# Side-chain substitutions in an antibody Fv modelled against an aphid ubiquitin-like protein

The target was a ubiquitin-like domain-containing protein from Aphis gossypii, possibly a single domain of it: MAESKGDAPENRITIKVESSIVGHYDTVFYSMKKTSKIQILMNAYCERTGFDIRSIRFVFNNRVISERVTPSFLEMEDGSEIYVHRAQGGPDDYNNLYLL

The starting design was an antibody Fv: VH: EVKLHQSGAELVNPGASVKISCKAPGYSIDDTYIEWVKQRPGHGLEWIGEIFPGLESINYNEKFKDKATFTADTSSNTAYMQLSSLTSDDSAVYYCAKLVLDYWGQGTTVTVSS VL: DIELTQSPSSMYASLGERVTITCKASQDVSNRLNWFQQKPGKSPKTLIYHANNLQDGVPSRFSGSGSGQDYSLIISSLEFEDMGIYYCLQYYSLPLTFGGGTKLELK

This is the structural model for those sequences.
């Protein structure tokens, strides 16, 4: 894991991403701007873990989150936790409801 | 056909610098890792490092941290690698790639004259 | 650094032969391992991602298997166009590292 300087600019937070997928339990941390789309975190996670983004769900505060929202919109704070689960019932039905 | 397009071959003097560009037609470099790879005959493939512009994340292989500098220009959708203080050991083909997602540039041959 | 040891470093095989190339990691890489093919004068091309997923456009005679520290690339029936050098890559931890390569030539 690359070393991060501790003087991040204002509006950045560190988000903990924790997999609950059987056989793939891991924890990864991302520093990003609170105004950036969650899409970049999801992309980075999938590119590093090899999971297909359509096969998993990202959950914050017991809600599946859309890649289109921001940490600011979700009212995330430094140290906020996202959990990763396998997609239930297929990637298409509830994804469309939560992507707005 | 080329998924990542790199700048052309360079013939440079020892001690000079070179800057290689990597352009991604059709998708944004801001939301993905762009990897840089060196290939010399007899040395296989070596990972130089990576940049994820949207995360403001840059990771260098320790071996190359004093040799390579990564930047990106989101407005031109172009990633760059600068190689400094060139020596004959830097003569190689350099690739940009999305190693985990399956895109490779066509390669840029750098030849350091002696 | 995670070292990847490919075996064999080079080999000859006949058309139609089943070819197996191995990649052993110095530690568990949890299927974060890709396979690439490089033909002379060309950029590498991804064949297999995440240990065992066939990349779009890659012939079905290619497959990947393995877990933990031990991974294999399999060509079920060798064709003329399969000559080249094959590399594995781990992306479990930084720095990303490649295997030393396996040169595949026809008999």
């Amino acid at each position: 894991m690359a070393e991060s300087k501790g003087d991040a600019p204002e509006n950045r937070i560190t988000i903990k991403v924790e997999s609950s997928i059987v056989g793939h339990y891991d924890t990864v941390f991302y520093s990003m701007k609170k105004t950036s789309k969650i899409q970049i975190l999801m992309n980075a996670y999938c590119e590093r873990t090899g999971f297909d983004i359509r096969s998993i769900r990202f959950v914050f505060n017991n809600r599946v989150i859309s890649e289109r929202v921001t940490p600011s919109f979700l009212e995330m704070e430094d140290g906020s936790e996202i959990y990763v689960h396998r997609a239930q019932g297929g990637p298409d039905d509830y994804n469309n409801l939560y992507l707005l | 056909e080329v998924k990542l397009h790199q700048s052309g071959a360079e013939l440079v003097n020892p001690g000079a610098s070179v800057k290689i560009s990597c352009k991604a037609p059709g998708y944004s470099i801001d939301d993905t890792y762009i990897e840089w790879v060196k290939q010399r005959p007899g040395h296989g493939l070596e990972w130089i490092g990576e940049i994820f512009p949207g995360l403001e994340s840059i990771n260098y292989n320790e071996k190359f941290k004093d040799k390579a500098t990564f930047t990106a220009d989101t407005s031109s959708n172009t990633a760059y690698m600068q190689l400094s203080s060139l020596t004959s050991d830097d003569s190689a083909v350099y690739y940009c790639a999305k190693l985990v997602l399956d895109y490779w540039g066509q390669g840029t041959t750098v030849t350091v004259s002696s | 650094d995670i070292e990847l040891t490919q075996s064999p470093s080079s080999m000859y095989a006949s058309l139609g032969e089943r070819v197996t190339i191995t990649c052993k990691a110095s530690q568990d890489v949890s299927n974060r391992l890709n396979w690439f093919q490089q033909k002379p004068g060309k950029s590498p091309k991804t064949l297999i991602y995440h240990a065992n997923n066939l990349q779009d456009g890659v012939p079905s005679r290619f497959s990947g298997s393995g877990s933990g520290q031990d991974y294999s690339l399999i060509i079920s029936s060798l064709e003329f166009e399969d000559m080249g050098i094959y590399y594995c890559l781990q992306y479990y931890s930084l720095p990303l590292t490649f295997g030393g390569g396996t040169k595949l030539e026809l008999k």

The site included a helical surface bearing I40, A44, E47, R48 and T49, and strands bearing R12 and Y30. Initially, the heavy chain (HC) reached from R12 to R48, while the light chain (LC) lay against R48, T49 and G50. Numbering is sequential along each chain, and residues without an HC or LC label belong to the target.

All structures and effects described here came from computation, and none was measured experimentally. Each variant was built on, and compared with, the best design so far, termed the baseline.

## 1. HC position 56

Substituting E to Q at HC position 56 reduced predicted binding. In CDR-H2, HC E56 had formed salt bridges with R12 and K33, whereas glutamine kept only a hydrogen bond to R12. Removing a negative charge beside these basic residues probably accounted for the loss.

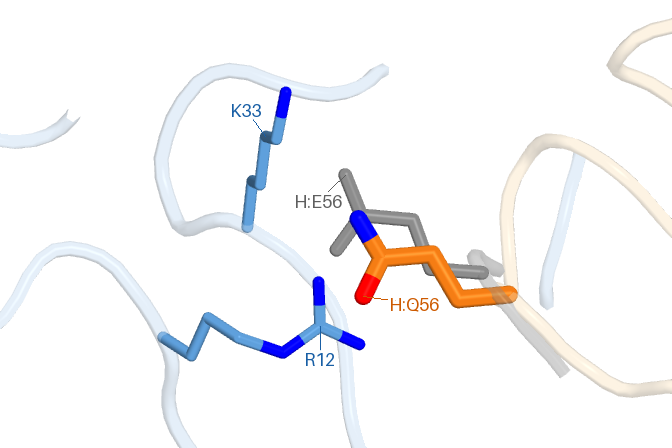
E to Q at HC position 56 beside R12 and K33, with the old side chain gray, the new one orange and target residues blue. In every panel, a dashed line is a polar contact in that particular model; the description keeps to bonds found in a majority of the models.

## 2. LC position 91

With Y to I at LC position 91, predicted binding was essentially unchanged. Both side chains packed against R48 from CDR-L3, suggesting that an aliphatic group could serve about as well as tyrosine there. The starting design remained the baseline.

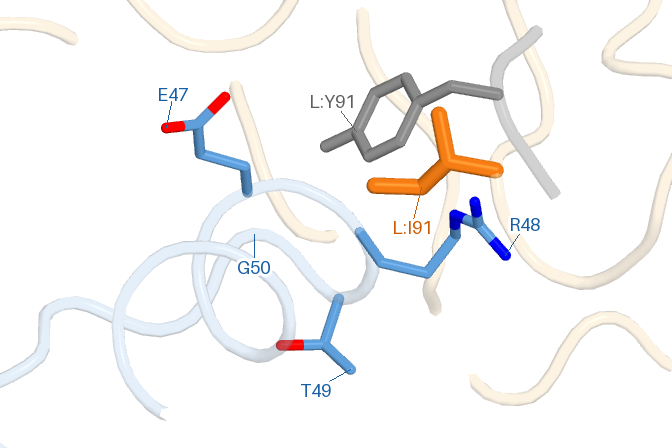
Y to I at LC position 91, with target E47, R48, T49 and G50.

## 3. LC position 32

Predicted affinity decreased with R to M at LC position 32, in CDR-L1. Methionine lay against T49 just as arginine had, so the contacts did not explain the decline, although the lost charge and hydrogen-bonding capacity may have mattered.

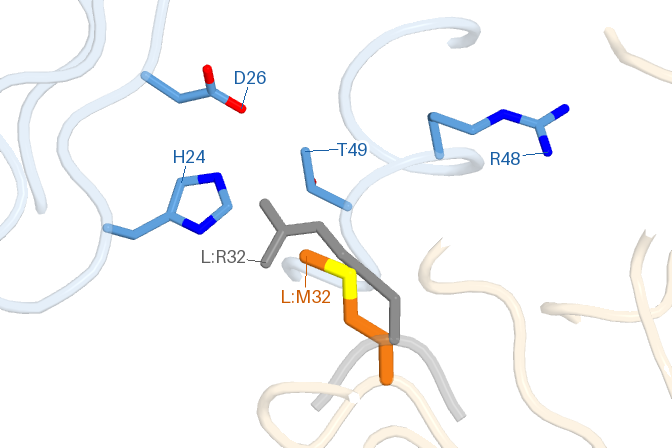
R to M at LC position 32, with target H24, D26, R48 and T49.

## 4. HC position 52

The variant with F to V at HC position 52 was more likely to bind, by the model, and became the baseline. Phenylalanine in CDR-H2 had covered I40 and A44, while the smaller valine touched only A44.

The pose shifted as well. HC Y33 gained a hydrogen bond to Y30 but stopped packing on E47, and HC D31 exchanged its backbone hydrogen bond to N43 for a side-chain bond and packing. The benefit may have come from this resettling more than from valine's own contact.

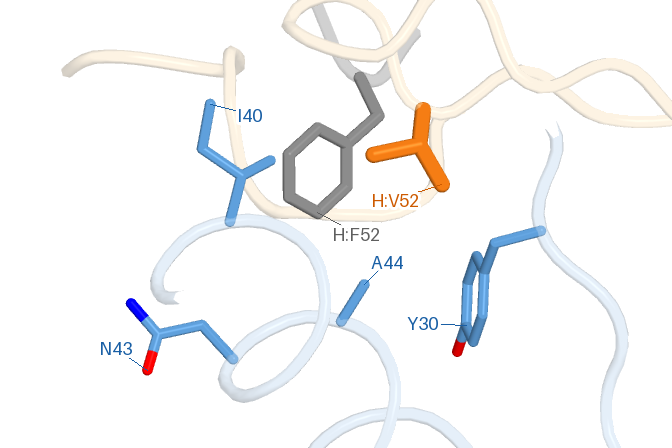
F to V at HC position 52, with target Y30, I40, N43 and A44.

## 5. HC position 56

Substituting E to R at HC position 56 sharply reduced predicted binding. In the new baseline, HC E56 hydrogen-bonded to R12 through its backbone, but the variant could not be placed reliably on the target. Repulsion between the new arginine and R12 was a plausible cause in this setting.

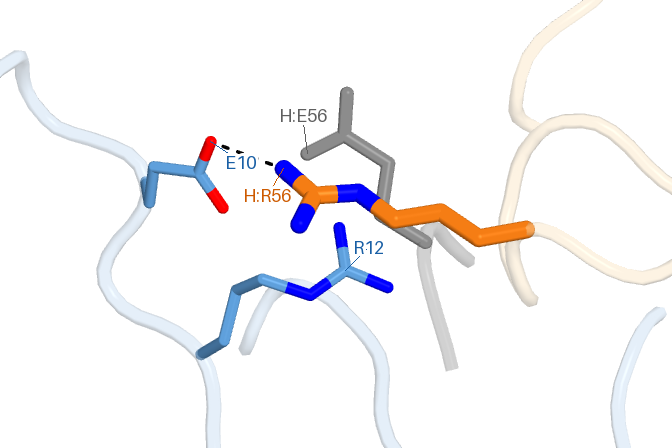
E to R at HC position 56, with target E10 and R12.

## 6. HC position 54

Predicted affinity was far lower with G to Y at HC position 54. The CDR-H2 glycine had only grazed S36 and I40, and no dependable binding mode emerged with tyrosine. The ring may have been too large for the loop as it then sat.

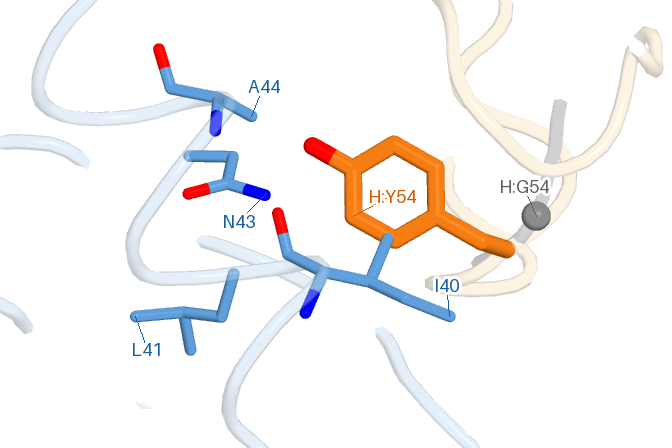
G to Y at HC position 54, overlaid on the earlier design's pose near target I40, L41, N43 and A44.

## 7. HC position 57 and LC positions 91, 92 and 96

This variant combined S to L at HC position 57 with Y to F at LC position 91, Y to G at LC position 92 and L to F at LC position 96. It was much less likely to bind, by the model.

HC L57 still packed on Y30 but lacked serine's hydrogen bond to the S31 backbone, and LC G92 lost tyrosine's bond to the Y25 backbone. LC F96 now pressed against R48, while LC F91 scarcely reached it. The pose moved, giving HC K98 a salt bridge with E47 but separating HC V52 from A44 and HC L55 from L41. The lost hydrogen bonds may have contributed, though no substitution could be singled out.

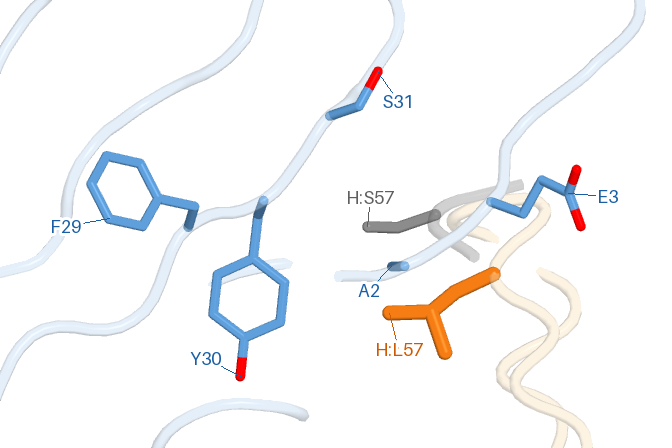
S to L at HC position 57, with target residues including F29, Y30 and S31.

## 8. HC position 57 and LC positions 32, 91 and 94

Together, S to D at HC position 57, R to K at LC position 32, Y to W at LC position 91 and L to I at LC position 94 greatly decreased predicted affinity.

HC D57 lost the bond to the S31 backbone. LC K32 kept arginine's contacts with T49 but not its salt bridge with D26. LC W91 lay against T49 and G50 instead of R48, which LC position 94 only brushed with either side chain. The salt bridge from HC E50 to R48 also disappeared, so the decline plausibly reflected several polar losses at once.

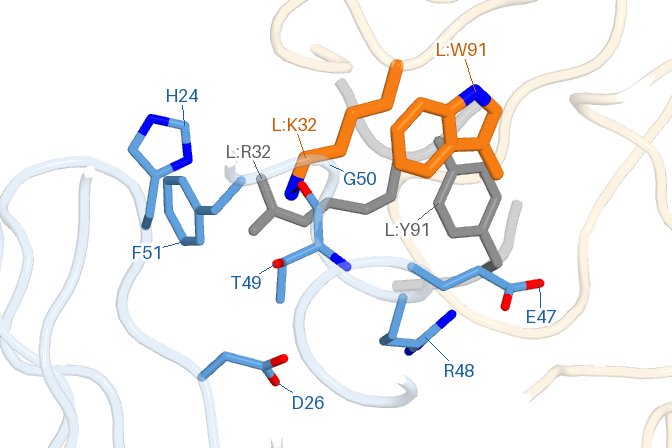
R to K at LC position 32 and Y to W at LC position 91, with target residues including D26, R48, T49 and G50.

## 9. HC positions 32, 56 and 57 and LC position 55

Four substitutions were combined: T to S at HC position 32, E to R at HC position 56, S to Y at HC position 57 and Q to N at LC position 55. Predicted binding was strongly reduced.

HC S32 preserved the hydrogen bond to E47, and LC position 55 made no lasting contact before or after. HC R56 packed against R12, bringing like charges together, while HC Y57 stayed on Y30 without bonding to S31. HC L55 gained a backbone bond with S31 but lost one to R12. Uncompensated repulsion was one possible cause.

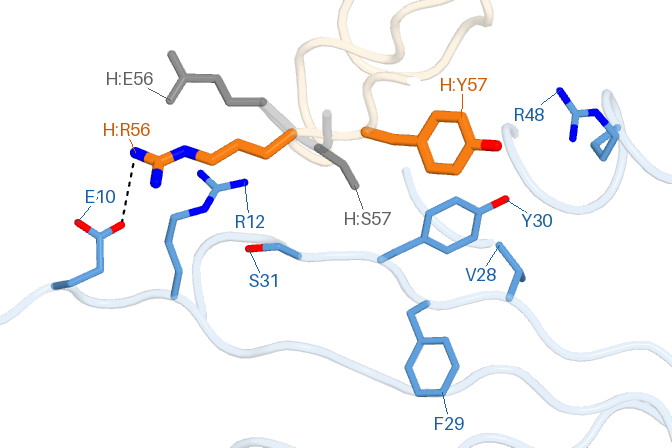
S to Y at HC position 57 and E to R at HC position 56, with target residues including E10, R12, Y30 and S31.

## 10. HC position 54

Predicted affinity fell steeply with G to A at HC position 54. Glycine's slight contact with S36 and I40 gave way to an uncertain placement of the whole binder. Since only a methyl group was added, this baseline may have needed very close clearance there, or a backbone conformation that glycine adopts easily.

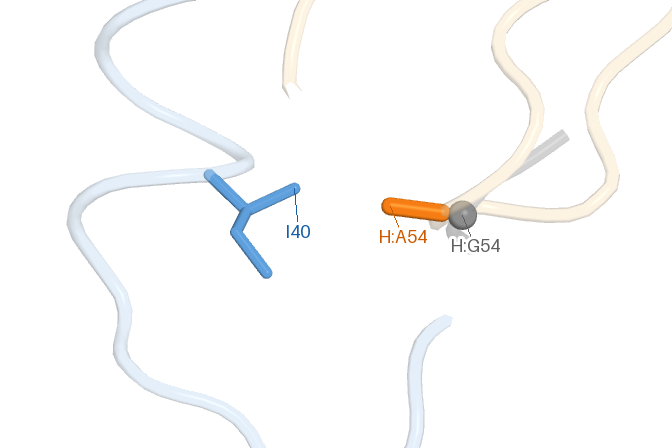
G to A at HC position 54, with target I40.

## 11. HC positions 50, 52 and 57 and LC position 32

The variant carrying E to S at HC position 50, V to F at HC position 52, S to G at HC position 57 and R to I at LC position 32 was far less likely to bind, by the model. It had no reliable pose. The substitutions removed side chains that had formed salt bridges with R48 and D26 and hydrogen bonds to the S31 and T49 backbones, which probably left too little to orient the binder.

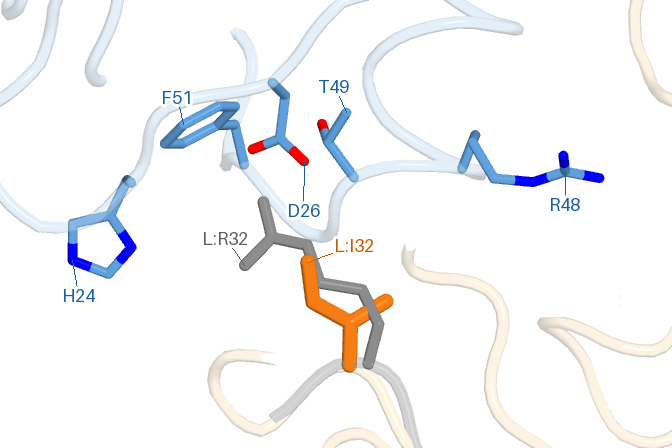
R to I at LC position 32, overlaid on the earlier design's pose near target residues including D26, R48 and T49.

## 12. HC position 54

Substituting G to F at HC position 54 greatly reduced predicted binding. As with tyrosine and alanine, the model found no convincing arrangement, consistent with the surrounding loop needing glycine beside I40 in this baseline.

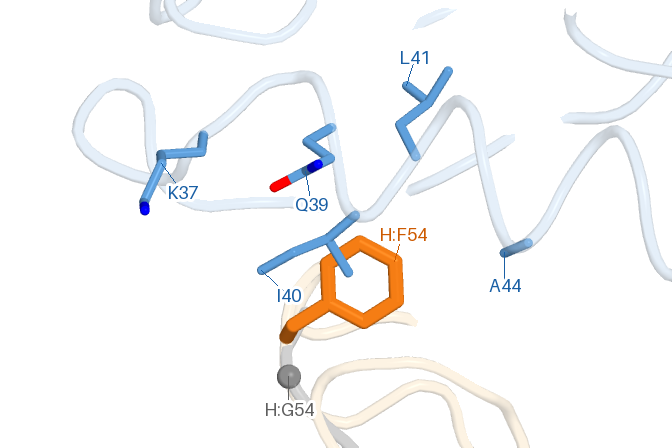
G to F at HC position 54, overlaid on the earlier design's pose near target K37, Q39, I40, L41 and A44.

## 13. LC position 91

Predicted affinity increased with Y to F at LC position 91, and this variant became the baseline. Both rings packed on R48, so the contacts offered no clear explanation. Removing the hydroxyl may have avoided the cost of burying a polar group. The same substitution had appeared in variant 7, where its companions presumably outweighed or cancelled any benefit.

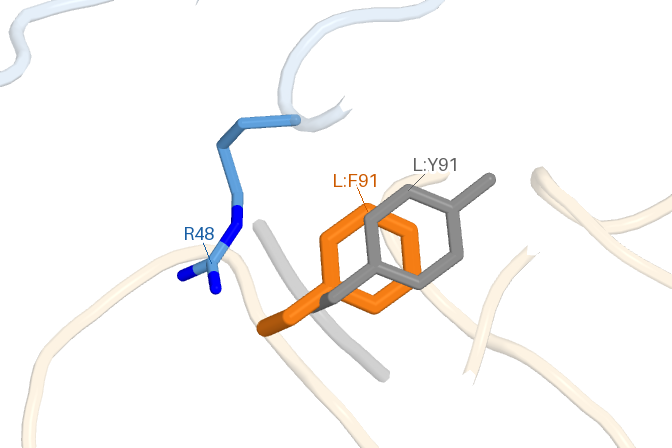
Y to F at LC position 91, with target R48.

## 14. HC position 54

On the updated baseline, G to F at HC position 54 left predicted affinity much lower. Glycine had still skimmed S36 and I40, and phenylalanine again yielded no trustworthy pose. The LC substitution had apparently done nothing to ease the constraint on CDR-H2.

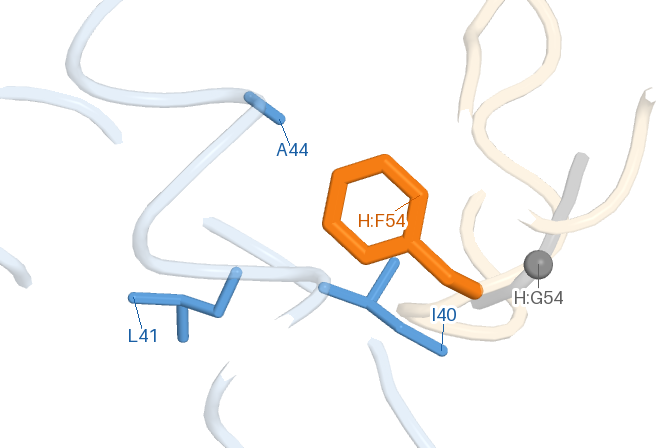
G to F at HC position 54, overlaid on the earlier design's pose near target I40, L41 and A44.

## 15. HC positions 33, 54 and 57 and LC position 50

Combining Y to T at HC position 33, G to Y at HC position 54, S to K at HC position 57 and H to F at LC position 50 severely reduced predicted binding.

The binder could not be positioned with confidence. HC Y33 had spanned Y30, A44, E47 and R48, a reach that threonine was unlikely to match. HC S57 and LC H50 had hydrogen-bonded to the backbones of S31 and R48, respectively. However, tyrosine at HC position 54 had been as disruptive alone, so the cost of the other substitutions remained unknown.

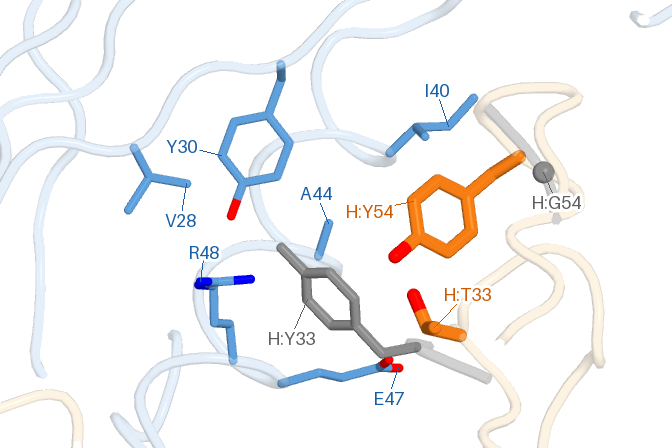
Y to T at HC position 33 and G to Y at HC position 54, with target residues including Y30, I40, A44, E47 and R48.

## 16. HC positions 52, 54, 56 and 99

This variant carried four HC substitutions: V to F at position 52, G to Y at position 54, E to R at position 56 and L to G at position 99. Predicted binding was improved, and it became the baseline.

HC F52 packed on A44, as valine had. HC Y54 lay against I40 and hydrogen-bonded through its backbone to R12. HC R56 gave up glutamate's salt bridge and backbone bond with R12 and packed against R12 and S31. It was still close to a like charge, but now formed a salt bridge with E10. In CDR-H3, HC G99 just reached E47, where leucine had made no consistent target contact.

The pose shifted, drawing HC D31 away from I40 and N43. HC L55 gained a backbone-to-backbone bond with S31, while HC Y33 and HC E50 gained packing on E47 and R48, respectively. HC Y54 and HC R56 had each been highly unfavorable alone, so the new pose may have made room for the ring and let E10 offset the repulsion. No single substitution could be credited.

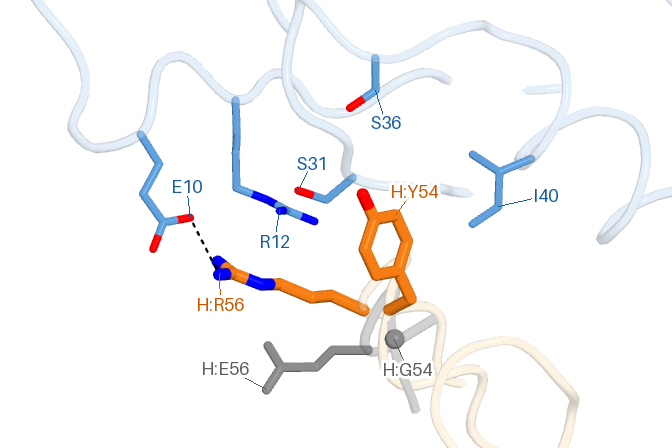
E to R at HC position 56 and G to Y at HC position 54, with the earlier binder overlaid on this variant's pose near target E10, R12, S31, S36 and I40.

## 17. HC position 52

Predicted affinity decreased with F to L at HC position 52, and the baseline was retained. Leucine still packed on A44, but LC L94 lost its packing and backbone hydrogen bond with D26. The ring may therefore have helped hold an orientation that kept the LC engaged, a role it need not have played in the starting design.

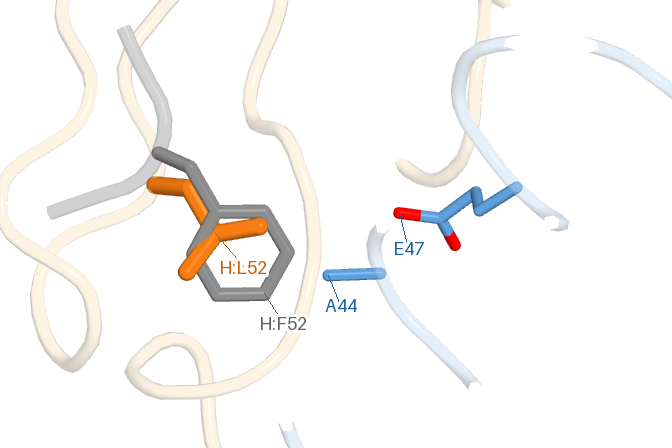
F to L at HC position 52, with target A44 and E47.

## The resulting design and the preferences of the site

Variant 16 was the best design overall: VH: EVKLHQSGAELVNPGASVKISCKAPGYSIDDTYIEWVKQRPGHGLEWIGEIFPYLRSINYNEKFKDKATFTADTSSNTAYMQLSSLTSDDSAVYYCAKGVLDYWGQGTTVTVSS VL: DIELTQSPSSMYASLGERVTITCKASQDVSNRLNWFQQKPGKSPKTLIYHANNLQDGVPSRFSGSGSGQDYSLIISSLEFEDMGIYYCLQFYSLPLTFGGGTKLELK

It retained G to Y at HC position 54, E to R at HC position 56, L to G at HC position 99 and Y to F at LC position 91, while HC position 52 had returned to phenylalanine. Its predicted affinity was far higher than that of the starting design, and its interface was modelled with confidence.

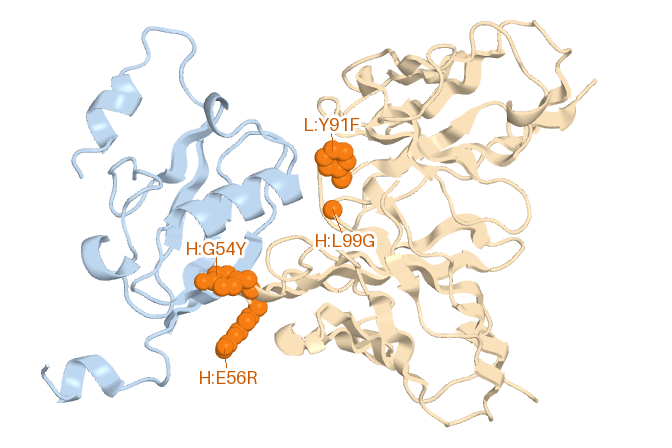
The final complex, with the target pale blue, the binder pale orange and side chains that differ from the start shown as orange spheres.

The predictions favored a binder that combined packing and polar contacts along the helix. HC Y33 supplied a broad aromatic surface from Y30 to R48, HC T32 a hydrogen bond to E47, HC V100 packing on E47, and HC E50 an acidic partner for R48. Their individual contributions were not isolated. Beside R48 and T49, phenylalanine was preferred to tyrosine at LC position 91. Arginine was preferred to methionine at LC position 32, where it ultimately bonded to the T49 and G50 backbones. LC Y92 and LC L94 extended the interface to H24 and D26.

In CDR-H2, the predictions favored a matched set of residues. With valine at HC position 52, they preferred glycine at HC position 54 and glutamate at HC position 56. In the final pose, which also included HC G99, they favored HC F52 on A44, HC Y54 on I40 and HC R56 within reach of E10. HC L55 provided hydrophobic packing on Y30 and I40, and the small, polar HC S57 bonded to the strand backbone. Every variant replacing that serine had much lower predicted affinity, although each carried other substitutions.

The predictions argued against replacing the glycine at HC position 54 in isolation, placing a positive charge beside R12 without an acidic partner, and removing several polar contacts at once.